Client: What is the target, and where does the binder sit on it?

Consultant: It is a dehydratase from Cytophagales, possibly a single domain of the protein. The site combines an exposed strand edge, a largely hydrophobic patch between that strand and nearby helices, and loops bearing charged and aromatic residues. All structures and outcomes here come from prediction, not from measurement.

Client: Here is the target sequence: MTDITFTPMQVMEVGETYCYRYQFSQEDVEKFAEATGDDNPLHLDPHFAANTPFKRPIVHGMLSASVLAKVFGKQFGGTGGVHLSQTLDFVRPMYVDTEYELRFSCKNINCRRHTAEITSETFDLTTGKVTLRGTSVVFHRDLFN

The starting design, a 63-residue minibinder, is: SVEEVKKLFKKYGLTFDARVRPAGADEDDDDDANGKVVLITMSGPLTLFSFILANKAYEELYV

Modelled complex:
């Protein structure tokens, strides 16, 4: 079950670290597969996955990354926000029914361009290891002035 | 393929790149490691649709 108790923030403070805890269910993976057409058995079939280096089904990488869009949309959501760029480093696989924590901070705000650079890392809370890193650039004329 | 995703991004006025690098020591020190890191970069006004399109590149490179 994905944790949705995130409380939106309208303005990030540079240098402050924020976090969001979540997990994926197999139902979430199945819905993503249905919506996108990506039904690769690596994500859906335990017997198939057992014969890969992963040994068990993994969450689709872009489903995992979509949490960034959800969080930043809510945080900088509403009228006027634009997601200008995203880098993603897929470091380790992610699994269903496993608790993850997205940790993110605003590194800088460019008041002339009305942009914020936000860095993030996703951690598996059971191993303490990073699964996904990212850098986002978000535009908002009113929030980043 | 990565090239197909690049062409789709360009069609929508966006840019896309994807590549692979070897995992560093702290990224390949457990049973969950894959031995490689996939790097995806997207630019332009992005939406959830952009992320869905990028999934094809992730599947090719990481999986």
């Amino acid at each position: 079950m994905t944790d949705i108790t995130f409380t939106p923030m309208q303005v990030m403070e540079v240098g402050e670290t924020y976090c969001y805890r979540y997990q994926f269910s197999q139902e979430d993976v199945e819905k993503f597969a249905e919506a996108t057409g990506d039904d690769n058995p690596l994500h859906l079939d335990p017997h198939f996955a057992a014969n890969t280096p992963f040994k068990r089904p993994i969450v689709h990488g872009m489903l995992s990354a979509s949490v960034l869009a959800k969080v930043f949309g809510k945080q900088f959501g509403g009228t006027g926000g634009v997601h200008l760029s995203q880098t993603l480093d897929f470091v380790r696989p992610m699994y269903v029914d496993t608790e993850y924590e997205l940790r993110f901070s605003c590194k800088n705000i460019n008041c002339r361009r009305h942009t914020a650079e936000i860095t993030s890392e996703t951690f598996d809370l059971t191993t303490g290891k990073v699964t996904l890193r990212g850098t986002s650039v978000v535009f908002h004329r009113d929030l980043f002035n | 393929s990565v090239e197909e995703v690049k062409k789709l991004f360009k069609k929508y006025g966006l840019t896309f790149d994807a590549r692979v690098r070897p995992a560093g020591a702290d990224e390949d020190d457990d049973d969950d490691a894959n031995g490689k890191v996939v790097l995806i970069t997207m630019s332009g006004p992005l939406t959830l649709f952009s992320f869905i399109l990028a999934n094809k590149a992730y599947e090719e490179l990481y999986v």

Call the best design so far the template. What does Asp30Glu/Asn55Arg/Glu59Val do to it?

Consultant: This step ranks far worse. In the template, binder Asp30 forms salt bridges with target Arg92 and Lys129. On the binder's second helix, Asn55 hydrogen-bonds to target Asp38, and Glu59 to target Asn40 and His43. The variant cannot be placed reliably, so no single mutation can be blamed.

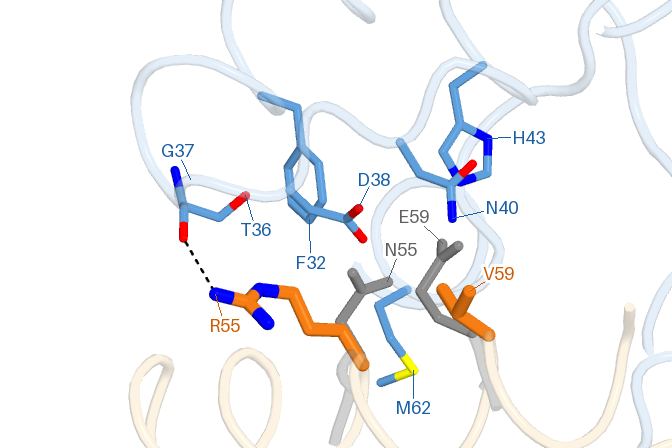
Asn55Arg/Glu59Val near target Phe32, Asp38 and His43, with old side chains gray, new ones orange and target residues blue. Each close-up shows one of several predicted models, with close polar atoms joined by dashes; the text counts only contacts that most of the models share.

Client: What about Leu39Val/Tyr58Phe/Val63Asn?

Consultant: The modelled interaction gets stronger, and this becomes the template. Binder strand position 39 still rests against target Asp89. On the helix, Phe58 keeps target Gly61 and Phe90 and adds Met62, so a ring without a hydroxyl may better suit this nonpolar patch. The binder's terminal Asn63 only grazes target Leu42, where valine packed. The mutations share the credit.

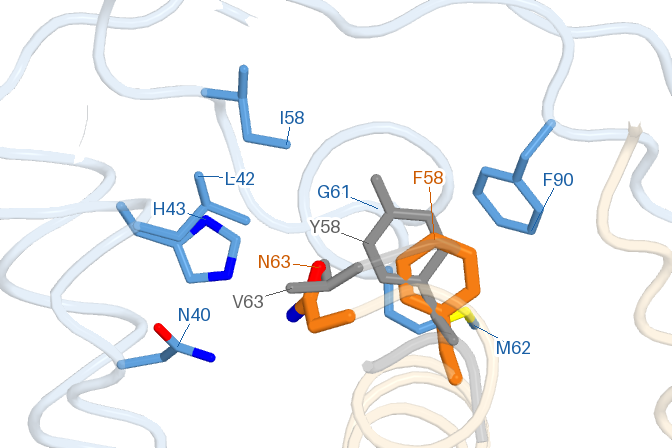
Tyr58Phe/Val63Asn with target Leu42, Gly61, Met62 and Phe90.

Client: How does Asp32Leu/Phe51Met/Glu59Leu fare?

Consultant: It is computed to be strongly unfavorable. Phe51 on the binder helix spans target Met62, Ala65, Ala69, His83 and Gln86, whereas methionine reaches only Met62, probably leaving the pocket underfilled. Binder position 32 also loses its hydrogen bond to target Tyr95, and position 59 its bond to target His43.

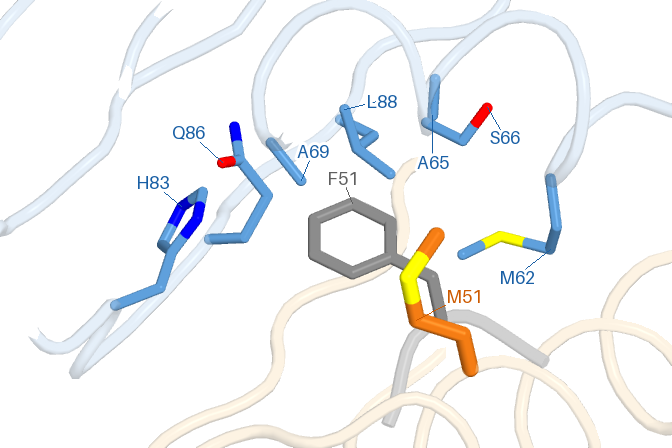
Phe51Met among target Met62, Ala65, Ala69, His83 and Gln86.

Client: And Glu27Trp/Val37Phe?

Consultant: That pair is expected to enhance affinity, and both mutations join the template. The direct contacts don't explain why: binder loop position 27 gives up a salt bridge to target Arg133 and finds no lasting partner, while strand position 37 keeps target Val91 but loses Asp89 and Phe90. A shift in the loop may contribute, since binder Asp26 now lies against target Val91 and binder Asp28 pairs with target Lys129.

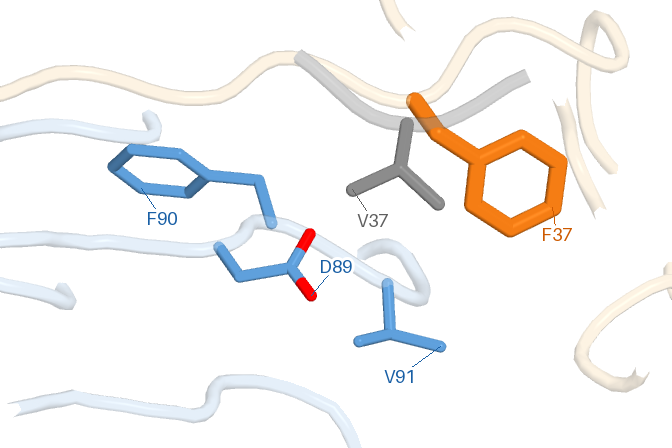
Val37Phe beside target Asp89, Phe90 and Val91.

Client: What happens with Asn34Tyr/Leu46Ala?

Consultant: The modelled interaction gets much weaker. Binder Leu46, in the loop after the second strand, makes a backbone hydrogen bond with target His83 and packs along His83, Leu84 and Ser85. Alanine hardly reaches His83, suggesting that the larger side chain helps seat the backbone. Binder loop position 34 also moves from target Phe54 to Pro93.

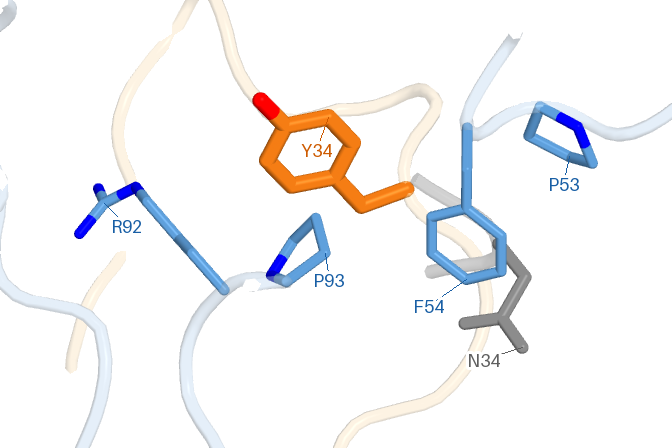
Asn34Tyr near target Phe54 and Pro93.

Client: How about Arg21Glu/Tyr62Trp/Asn63Phe?

Consultant: It is predicted to be severely damaging, and no dependable binding arrangement emerges. Arg21, on the binder's first strand, forms a salt bridge with target Asp89, which glutamate could repel. At the binder's end, Tyr62 leans on target Phe54 and Asn63 brushes target Asn40 and Leu42. Larger rings might crowd that corner.

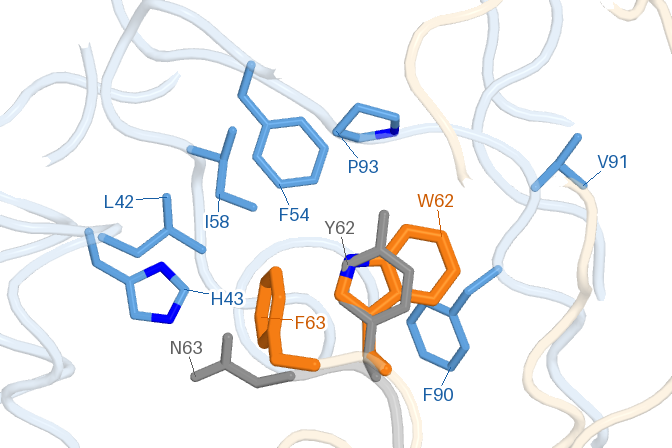
Tyr62Trp/Asn63Phe with target Leu42, His43, Phe54 and Ile58.

Client: What does Ile52Leu/Glu59Asp/Tyr62Phe give?

Consultant: This step is predicted to be tolerated, ranking about the same, so the template stays. Along the binder helix, Leu52 gains target Phe32, and Phe62 adds target Leu42 and Ile58 to Phe54. The shorter Asp59 loses the hydrogen bond to target His43 while remaining near the like-charged target Asp38. Gains and losses may cancel, or that bond may matter little.

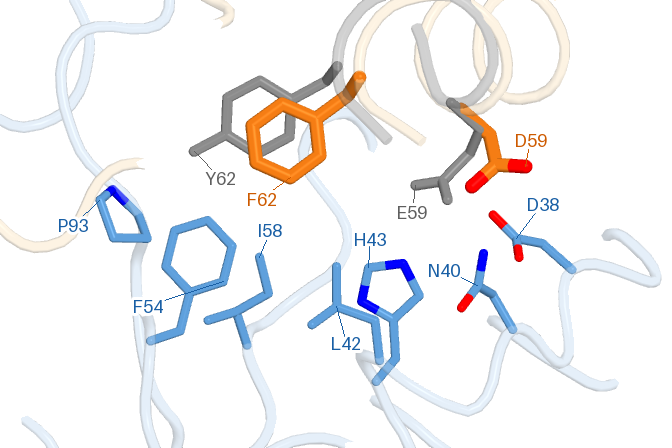
Glu59Asp/Tyr62Phe near target Asp38, Leu42, His43 and Phe54.

Client: And Phe51Gln/Asn63Leu?

Consultant: Affinity is expected to fall sharply, and the binder's placement becomes uncertain. The template's Phe51 nestles among target Met62, Ala65, Ala69 and Leu88. Burying a polar amide there would plausibly cost hydration with little packing in return, although the change at binder position 63 may also contribute.

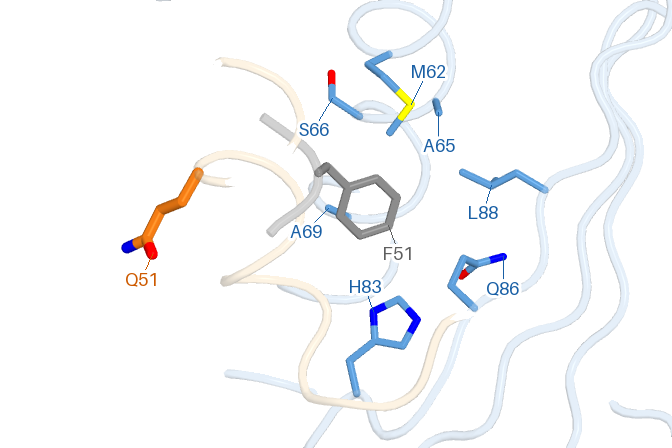
Phe51Gln, with the variant laid onto the template's pose, among target Met62, Ala65, Ala69 and Leu88.

Client: What comes of Gly44Leu/Ala54Tyr?

Consultant: It ranks far worse, with no trustworthy model of the complex. Binder loop residue Gly44 makes a backbone hydrogen bond with target Leu84, and helix residue Ala54 sits against target Met62. Both are small, so bulky replacements may distort the backbone or fail to fit.

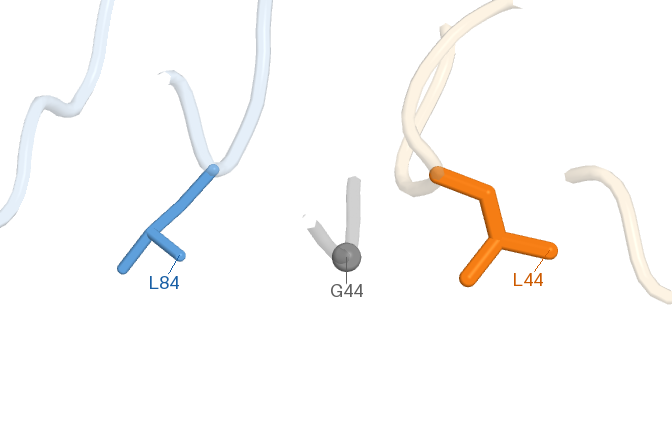
Gly44Leu beside target Leu84.

Client: How does Asn34Met/Tyr62Leu compare?

Consultant: The pair is computed to be highly unfavorable. Binder Asn34 and Tyr62 both touch target Phe54, from the loop and the helix respectively. Met34 has no stable partner and Leu62 merely skims target Leu42, so leaving the Phe54 ring less covered is a possible cause.

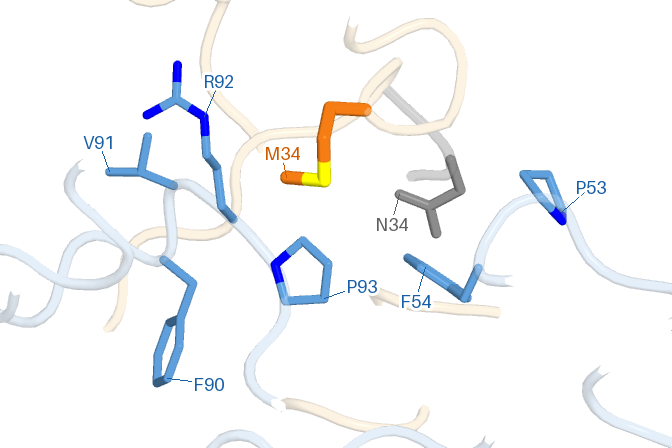
Asn34Met near target Pro53, Phe54 and Pro93.

Client: What about Trp27Glu/Glu60Pro/Tyr62Leu?

Consultant: This is expected to reduce affinity greatly, and the variant has no reliable position on the target. Neither Trp27 nor Glu60 of the binder holds a steady contact, but proline lacks the backbone hydrogen that a helix needs and could disrupt this one. Leucine also removes the binder ring that meets target Phe54.

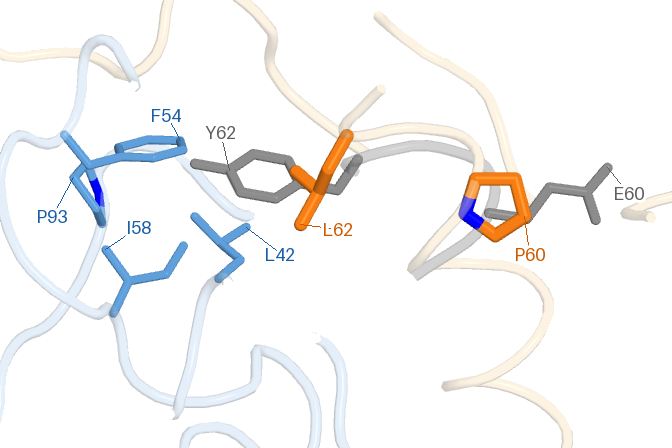
Glu60Pro/Tyr62Leu with target Leu42, Phe54 and Ile58.

Client: And Val39Gln/Phe58Tyr/Asn63Val?

Consultant: The modelled interaction weakens greatly, though the contacts offer little explanation. Binder Gln39 hydrogen-bonds to target Asp89, Tyr58 retains target Gly61, Met62 and Phe90, and Val63 packs against target Leu42. The step reverses the earlier adopted mutations at 58 and 63, which fits a preference for Phe58, Asn63 or both without isolating either.

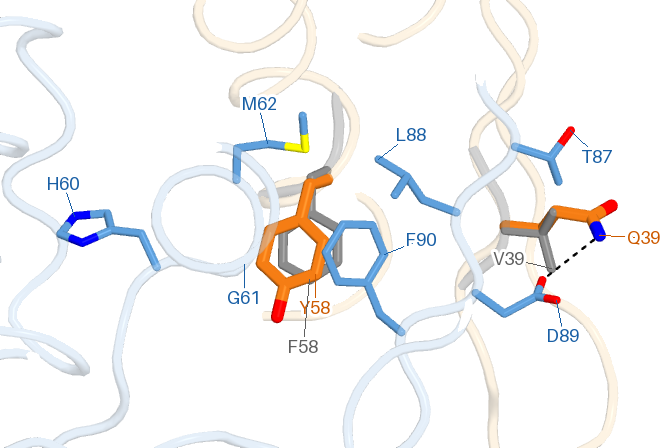
Val39Gln/Phe58Tyr with target Gly61, Met62, Thr87, Asp89 and Phe90.

Client: What is the result of Asn34Asp/Asn63Ser?

Consultant: It ranks much worse. Binder position 34 loses target Phe54, and position 63 loses its light touch on target Asn40 and Leu42. The binder's Asp32 and Ala33 also let go of target Lys55 and Pro93, respectively. Another negative charge in this already acidic loop may alter its shape.

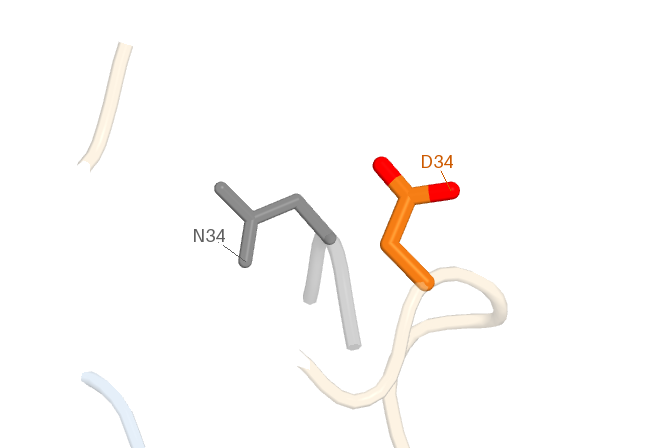
Asn34Asp, with the old binder laid onto the new pose and no target residue near enough to draw.

Client: How does Asn34Pro/Phe37Val/Leu48Pro do?

Consultant: It is computed to be unfavorable. Binder Pro34 keeps target Phe54, and Val37 regains target Asp89 and Phe90, so touching more residues is no guarantee of a better rank. Pro48 loses leucine's faint contact with target Ser66 and Ala69 and might disturb the helix. Binder Asp32 also leaves target Phe54 and Lys55.

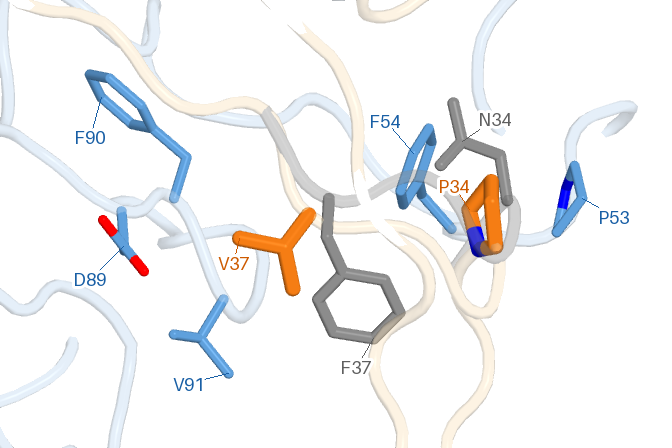
Asn34Pro/Phe37Val near target Phe54, Asp89, Phe90 and Val91.

Client: What about Asp32Trp/Ser43Asp/Tyr62Phe?

Consultant: That combination is expected to reduce affinity. Binder Trp32 keeps target Phe54 and spreads over target Phe90 through Pro93, while Phe62 again adds target Leu42 and Ile58. However, binder Asp26 loses its backbone hydrogen bond to target Arg92, and Asp43 only grazes target Ser85, where serine packed. These losses may outweigh the new contacts.

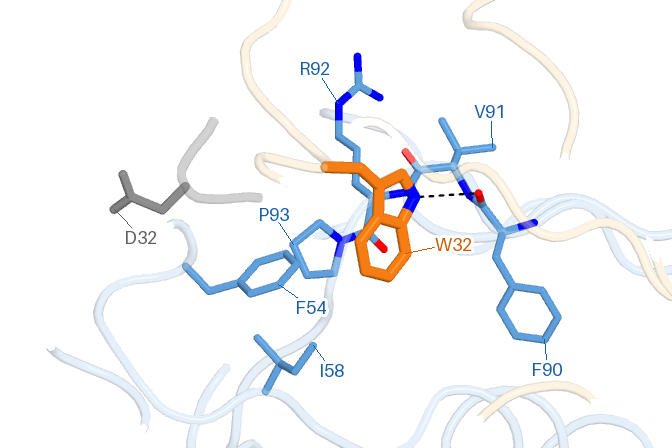
Asp32Trp, with the old binder laid onto the new pose, near target Phe54, Phe90, Val91, Arg92 and Pro93.

Client: And Thr41Asp/Leu48His?

Consultant: It ranks worse. On the binder strand, Asp41 turns a marginal contact with target Thr87 into a hydrogen bond, while His48 on the helix loses touch with target Ser66 and Ala69. Binder loop contacts with target Lys55 and Pro93 also disappear, but the cause remains unclear.

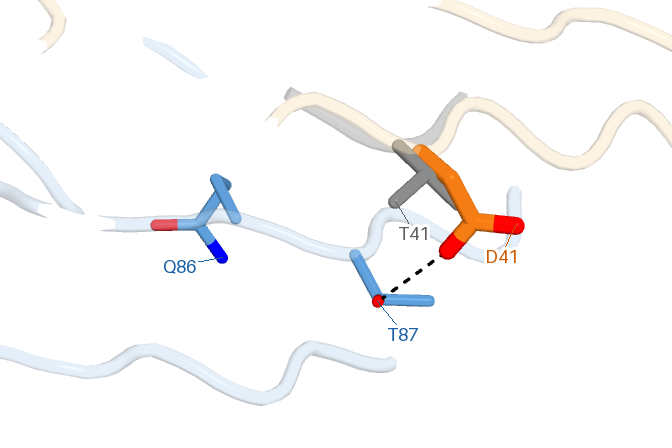
Thr41Asp beside target Gln86 and Thr87.

Client: Which design is best overall?

Consultant: The template carrying Glu27Trp/Val37Phe/Leu39Val/Tyr58Phe/Val63Asn. It ranks better than the start, and its interface is predicted with confidence. Its sequence is: SVEEVKKLFKKYGLTFDARVRPAGADWDDDDDANGKFVVITMSGPLTLFSFILANKAFEELYN

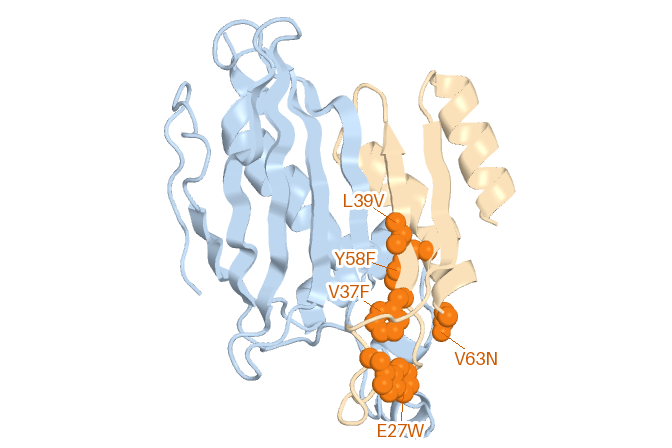
The whole final complex, with the target pale blue, the binder pale orange and side chains that differ from the start as orange spheres.

Client: So what does this target want from a binder?

Consultant: The predictions favor a strand paired with the target's edge and a helix covering the adjacent patch. The backbones of binder Val38, Ile40, Met42, Gly44 and Leu46 bond to target Phe90, Leu88, Gln86, Leu84 and His83, in that order. On the helix, they favor phenylalanine at 51 and 58 around target Met62, a small residue at 54, and tyrosine or phenylalanine at 62 against target Phe54.

Around that core, the best-ranked binder has Asn55 bonding to target Asp38, Arg21 pairing with target Asp89, Asn34 beside target Phe54, and an acidic loop facing target Arg92, Lys129 and Arg133. An acidic residue at binder position 59, Asn63 and the Trp27/Phe37 pair also appear preferred, for less clear reasons.

The predictions argue against a flexible or polar residue at binder position 51, bulk at 44 and 54, trimming Leu46, replacing Asn34, leucine at 62 and proline in the helix. Because every step combines mutations, each of these preferences is an inference.